Side-chain replacements in a minibinder against a Mesorhizobium ASCH domain

A phenylalanine in a loop marks the binding site on this target, an ASCH domain-containing protein from an unclassified Mesorhizobium. The site also takes in a valine-rich strand and part of a helix. All structures and effects described here were computed, and no binding was measured.

Target sequence: MSAHRIFRAPIGSLIAWSDATPQPPERHRKKLSQWQSNNSRGRLIRKQGEAVVGTISLPASFTLHEADYGSGGVVAVRVLRTFSLDSRLRFTLLERPAMGAVRVLDRPGEDAELVHLAQNRADAEEWLTRHFYPNAVLNQITADEIAADHVEGRAA

Starting binder, 67 residues: DEEYKKIFLEAKKILKELGVEDYEILMSSLKFTPKEGGGRYVLDLLIFDKDKEYPKRFVFFFELPSQ

In silico complex, binder last:
Amino acid sequence: MSAHRIFRAPIGSLIAWSDATPQPPERHRKKLSQWQSNNSRGRLIRKQGEAVVGTISLPASFTLHEADYGSGGVVAVRVLRTFSLDSRLRFTLLERPAMGAVRVLDRPGEDAELVHLAQNRADAEEWLTRHFYPNAVLNQITADEIAADHVEGRAA
Amino acid sequence: DEEYKKIFLEAKKILKELGVEDYEILMSSLKFTPKEGGGRYVLDLLIFDKDKEYPKRFVFFFELPSQ
């Protein structure tokens, strides 16, 4: 599917991207690593609409969280990818966030990024006791949201 | 300046551990967030990985020791 359709997916969706080329043999490590840059997956953490800042027009885009690295439950680095809606990659919606799951956002407003998708509010609050996000906002995924997403998805 | 240099050196070590060794930094920002007994630096890097020929973004978290 196109990047435009991913922009309609809910925050917290698991999304794959591909250039539709075959995976090189694992023994060809450099070629494999280059291939993985265009053939991977991530969780949708932010959507940005078109914007005008002064005279500059910024295209619409979305950001996927590809991986975390760290130890002992402590994240040391987050690896992210941002795609323009003009991307010619193929996108696949692998999974929508479940009803009752709680988005942990790092801040309020349009610049918020998803930092954790919890199973419920209690788990989200417990996670925040172990991870420092002083401006965090919790947003629970409701039945109404899921119903609205199914209508949009069926139109495809 | 000196804190940025130390933090960037640690970020380079992590990038090397992740297999990212030949790159150019396109954009960077460093933010300090105070918290009880210390704080946290957040280094937001956008790099061009010359081996993969594609930009990638890394967000690093460096905790200051408790004081």

In the starting model, the binder's third strand paired with the target backbone at Ala76, Arg78 and Leu80, while binder Thr33, Lys35 and Arg40 gathered around that phenylalanine, Phe132. Each variant was made from the best design so far and compared with it. All replacements were in the binder.

Leu18Thr was predicted to be very harmful. Leu18, in the first helix, had rested against target Tyr69, and the variant could not be placed on the target with confidence. Threonine is shorter, more polar and less suited to a helix, so it may have weakened either this contact or the helix itself.

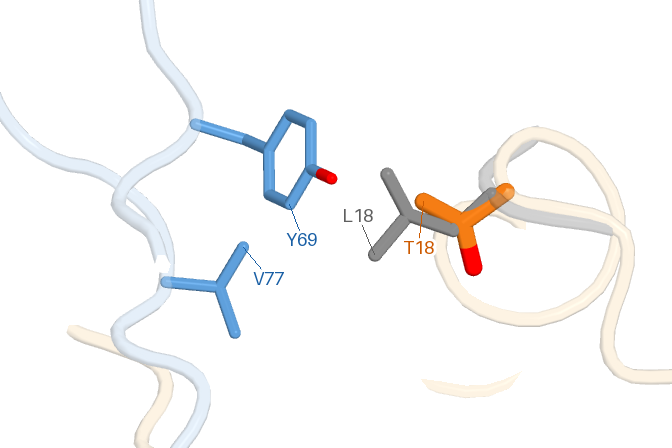
Leu18Thr, overlaid on the earlier design's pose near target Tyr69 and Val77, with the old side chain gray, the new one orange and target residues blue. Here and below, any dashes link polar atoms that lie close in one sampled model; the description keeps to bonds found in a majority of the models.

Arg57Gln/Phe58Leu ranked lower. In the third strand, Arg57 had paired with the backbone of target Leu80, lain against its side chain and formed a salt bridge with Glu113, while Phe58 had covered target Val77 and Val79. The variant's binding mode was uncertain, and the loss of charge could not be separated from the loss of the ring.

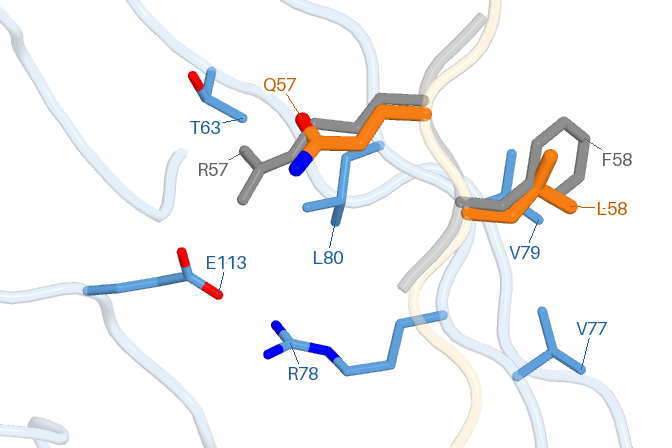
Arg57Gln/Phe58Leu with target Val77, Val79, Leu80 and Glu113.

Lys52Leu was expected to enhance affinity. Both side chains at this loop position lay against Gln34 and Ser37 of the target helix. Leucine perhaps suited them better because it covers the surface without bringing along a charge that prefers water. It was carried forward.

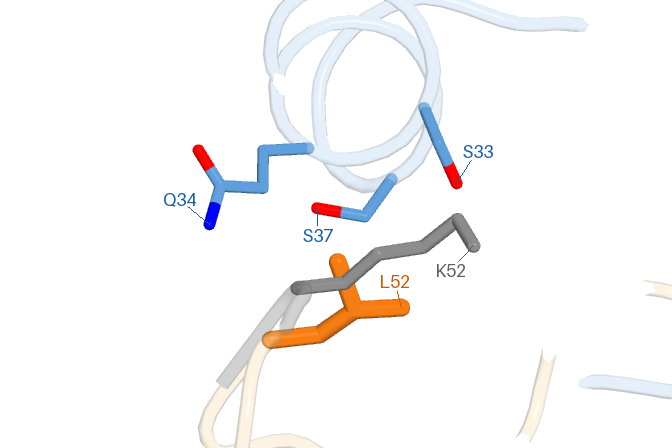
Lys52Leu beside target Ser33, Gln34 and Ser37.

Arg40Met/Arg57Phe ranked far lower and gave no reliable model of the complex. Arg40, in the second strand, had leaned on target Phe132 and hydrogen-bonded to its backbone. Methionine cannot donate that bond, and phenylalanine cannot replace the salt bridge from Arg57 to target Glu113. Either change could have been responsible.

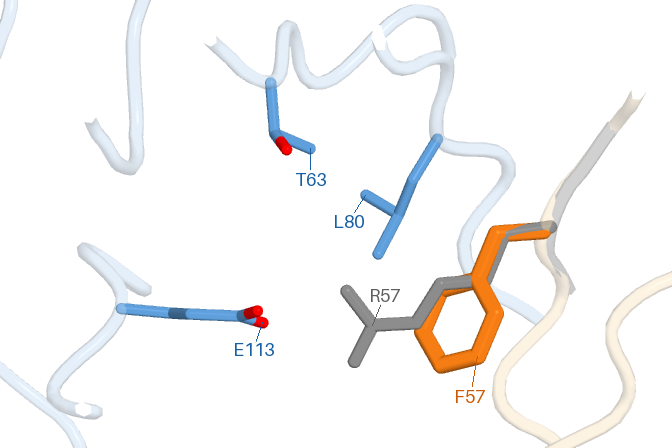
Arg57Phe, overlaid on the earlier design's pose near target Thr63, Leu80 and Glu113.

Pro34Lys/Lys35Arg was predicted to be harmful. Arginine kept the contact that loop residue Lys35 had made with target Phe132, but lysine at position 34, in the first strand, lost proline's glancing touch on the same ring. Proline may also have usefully stiffened the backbone, although neither replacement was tested alone.

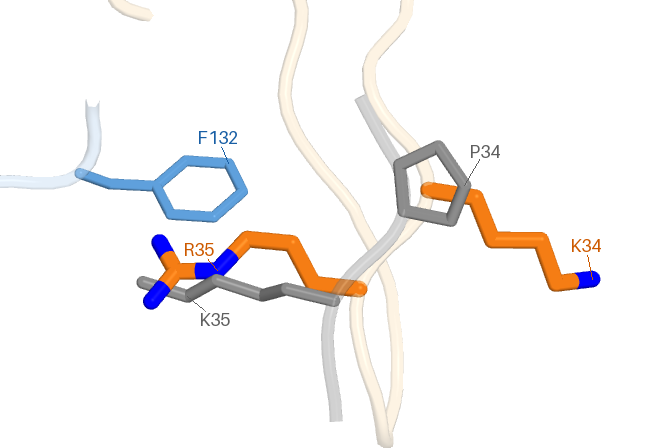
Pro34Lys/Lys35Arg next to target Phe132.

Ile14Ser was predicted to be harmless, with no clear gain. Ile14, in the first helix, had only grazed target Val77, and serine made no lasting contact. That touch seemed to contribute little at this stage. Isoleucine was retained.

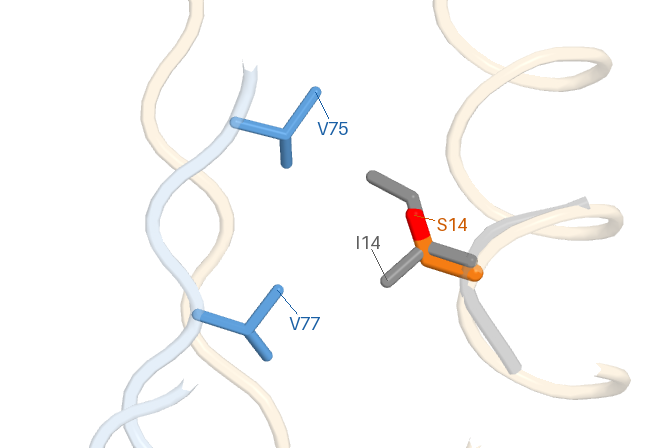
Ile14Ser near target Val75 and Val77.

Arg57Val was expected to reduce affinity sharply, and it left the binder's placement in doubt. Valine favors strands and can still form backbone hydrogen bonds, but it is short and uncharged. The result therefore suggested a need for the arginine side chain, which had stretched along target Leu80 and paired with Glu113.

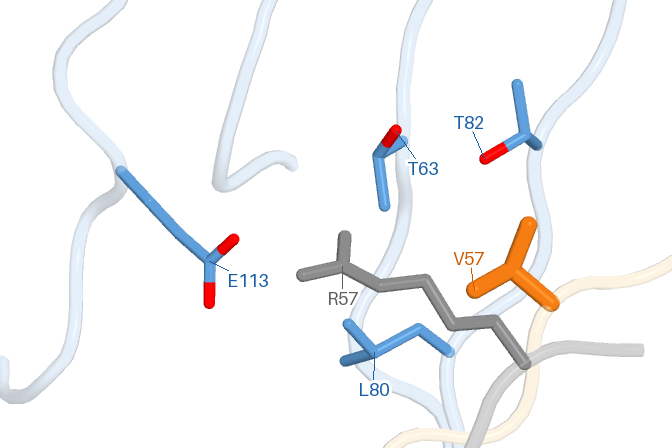
Arg57Val with target Thr63, Leu80, Thr82 and Glu113.

Leu52Gln ranked lower. Where leucine had sat against target Gln34 and Ser37, glutamine only brushed them. Since leucine had also outranked lysine, this loop position appeared to favor a nonpolar side chain, even though its partners were polar.

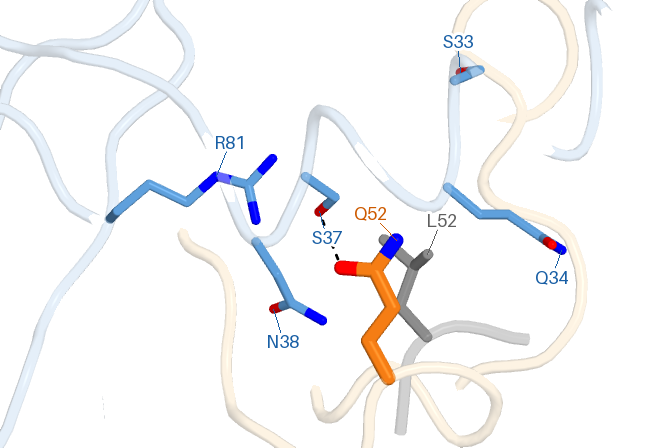
Leu52Gln near target Gln34, Ser37, Asn38 and Arg81.

For Phe58Gln, a large reduction in affinity was expected. The ring had covered target Val77 and Val79, and no dependable binding geometry emerged without it. Valine side chains offer an amide no hydrogen-bonding partners, so this patch probably needed a broad hydrophobic cover.

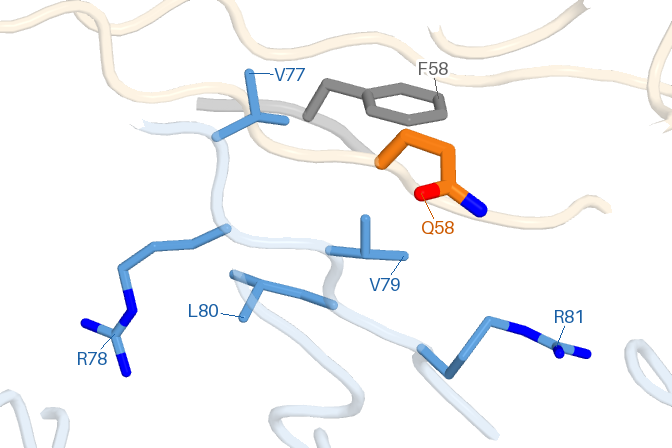
Phe58Gln against the target strand from Val77 to Arg81.

Phe60Thr/Phe61Trp was predicted to be very harmful. Further along the third strand, Phe60 had contacted target Val77, and Phe61 had lain against Val75 and Arg78 while pairing with the backbone of Ala76. The variant had no well-defined position on the target. Threonine may have been too small, tryptophan too bulky, or both.

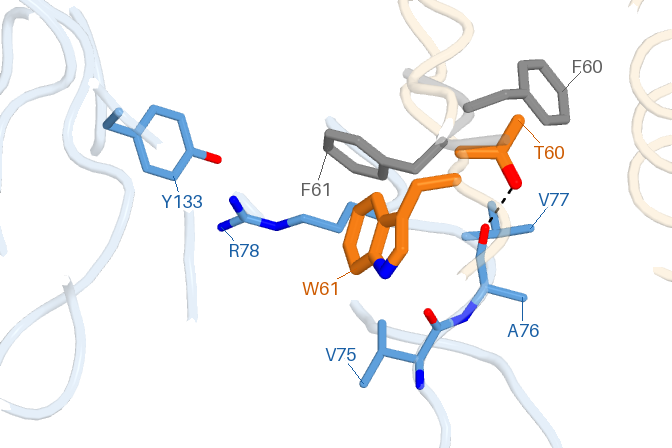
Phe60Thr/Phe61Trp with target Val75, Ala76, Val77, Arg78 and Tyr133.

Arg40Gln ranked higher and joined Leu52 in the best design so far. Glutamine stayed against target Phe132 but gave up the hydrogen bond to its backbone, and binder Phe61 gained a contact with target Tyr133. The shorter, neutral side chain may have let the binder settle closer to this loop. The hydrogen bond thus appeared dispensable, which pointed to position 57 as the likelier problem in Arg40Met/Arg57Phe.

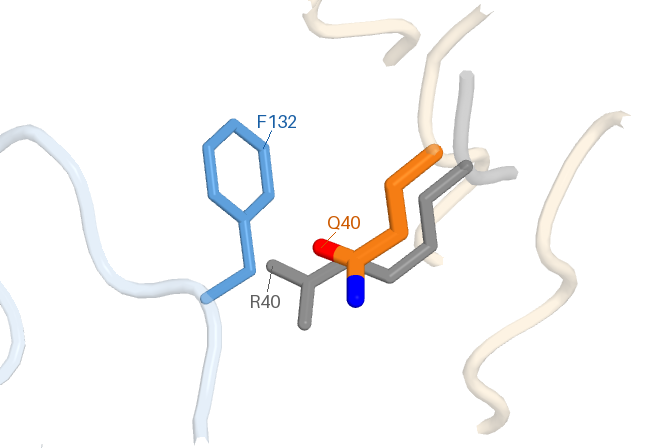
Arg40Gln beside target Phe132.

Lys31Arg left the ranking essentially unchanged and was not adopted. Lys31, in the first strand, had no persistent target contact in the best design so far. Arginine placed its positive charge near that of target Arg107, a potentially repulsive arrangement that carried no evident cost.

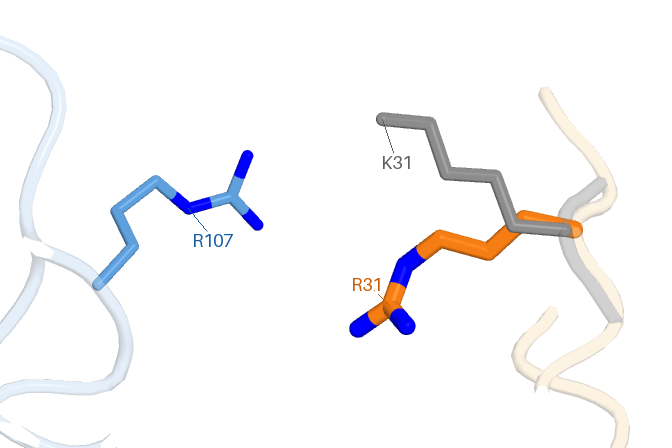
Lys31Arg near target Arg107.

Gly38Lys was expected to reduce affinity. Neither residue at this loop position held a contact with the target, and binder Thr33 actually gained one with target Pro134, so the contacts did not explain the result. The loop may have relied on backbone angles that glycine adopts more easily.

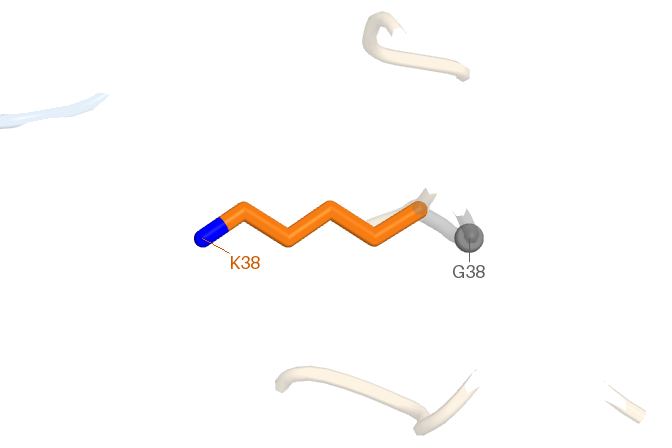
Gly38Lys, with no target residue close enough to be drawn.

Lys56Arg/Val59Ile was predicted to be helpful, and both third-strand replacements were kept. Lys56 had formed a salt bridge with target Glu66 in the starting model but by now only skimmed Val79 and Leu80, as did arginine. Isoleucine preserved the backbone pairing of Val59 with target Arg78 and added contact with Leu80. Its extra carbon offered a plausible explanation, but the benefit could be assigned only to the pair.

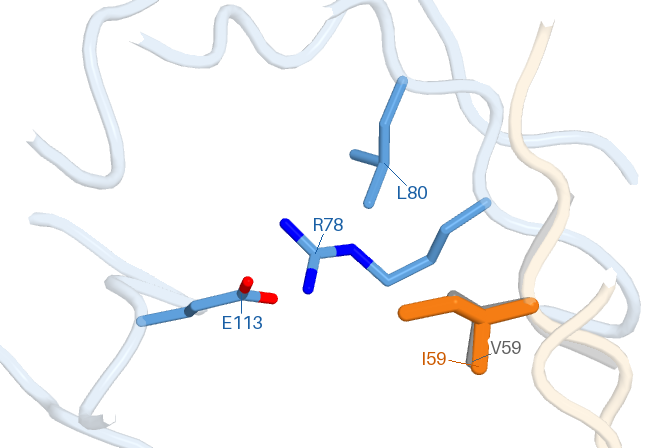
Val59Ile with target Arg78, Leu80 and Glu113.

With Glu53Asp, no appreciable change in affinity was expected. Neither acid at this third-strand position engaged the target consistently, and shortening the side chain preserved its charge. Glutamate stayed.

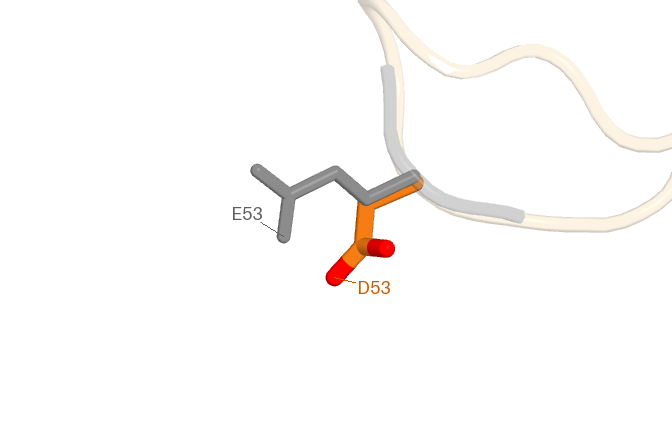
Glu53Asp, with no target residue within drawing range.

Phe61Val ranked far lower. The backbone still paired with target Ala76, but the side-chain contacts with Val75, Arg78 and Tyr133 all disappeared. Strand pairing alone thus seemed insufficient here. Valine was probably too short to span the target's strand and loop as the ring had done.

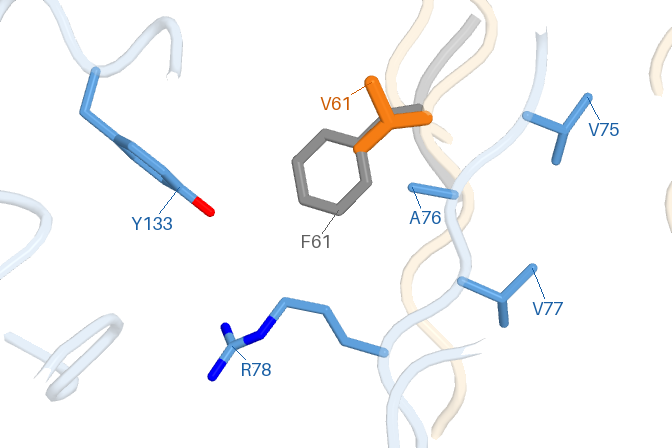
Phe61Val with target Val75, Ala76, Arg78 and Tyr133.

Ile7Leu/Asp49Glu was predicted to be harmful. Position 7, in the first helix, and position 49, in the second strand, had no stable target contacts before or after. The interface offered no explanation, although either replacement might have disturbed the binder's own fold.

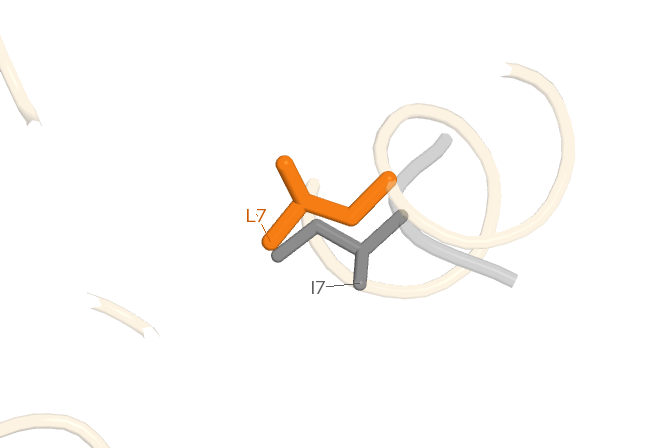
Ile7Leu, with no target residue near enough to be shown.

Arg57Tyr was expected to reduce affinity greatly, and the complex could not be modelled with confidence. Tyrosine offers bulk and a hydroxyl group but cannot form a salt bridge with target Glu113. Glutamine, phenylalanine, valine and tyrosine all lacked the positive charge, making its loss a plausible common cause, although only valine and tyrosine were tested alone.

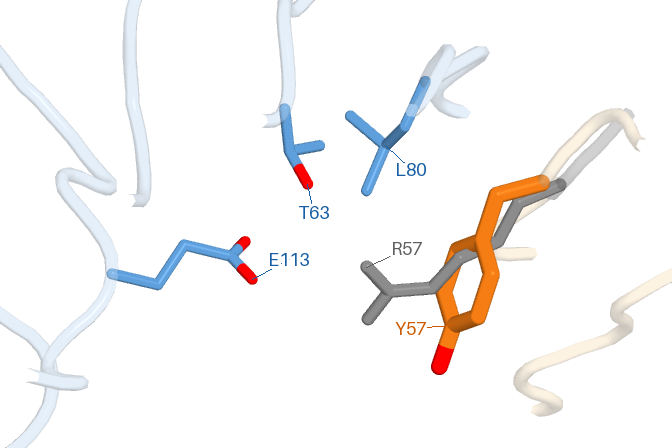
Arg57Tyr with target Thr63, Leu80 and Glu113.

The best design overall was Arg40Gln/Lys52Leu/Lys56Arg/Val59Ile, which ranked far higher than the starting binder and had a confidently predicted interface.

Final sequence: DEEYKKIFLEAKKILKELGVEDYEILMSSLKFTPKEGGGQYVLDLLIFDKDLEYPRRFIFFFELPSQ

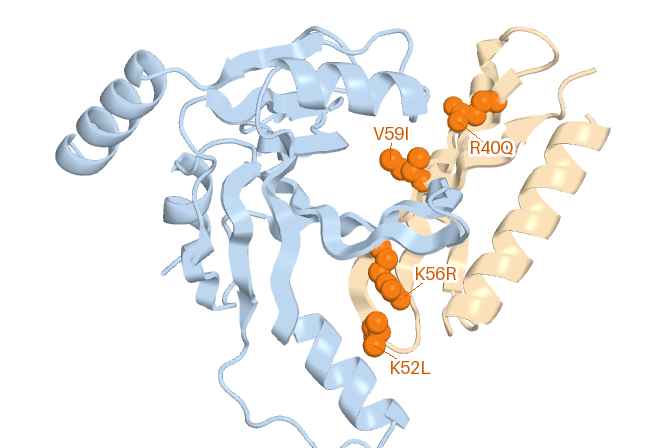
The whole final complex, with the target pale blue, the binder pale orange and side chains that differ from the start as orange spheres.

For this target, the predictions favored a binder strand that paired with the backbone at Ala76, Arg78 and Leu80 and carried large side chains matched to the surface. They favored arginine at binder position 57 for target Glu113, phenylalanine at 58 over Val77 and Val79, and phenylalanine at 61 against Val75, Arg78 and Tyr133. Binder Phe60 on target Val77 and Ile59 on target Leu80 completed this hydrophobic cover, though neither was tested in isolation, and the same caveat applied to Arg56. Around the strand, the predictions favored leucine at 18 against target Tyr69, leucine at 52 against Gln34 and Ser37, and glutamine over arginine at 40 beside Phe132.

They argued against uncharged residues at 57, polar replacements at 18, 52 and 58, and a small side chain at 61. They also favored leaving Gly38 and the pairs Pro34 with Lys35 and Ile7 with Asp49 unchanged, since even conservative or non-contacting replacements could lower the predicted affinity.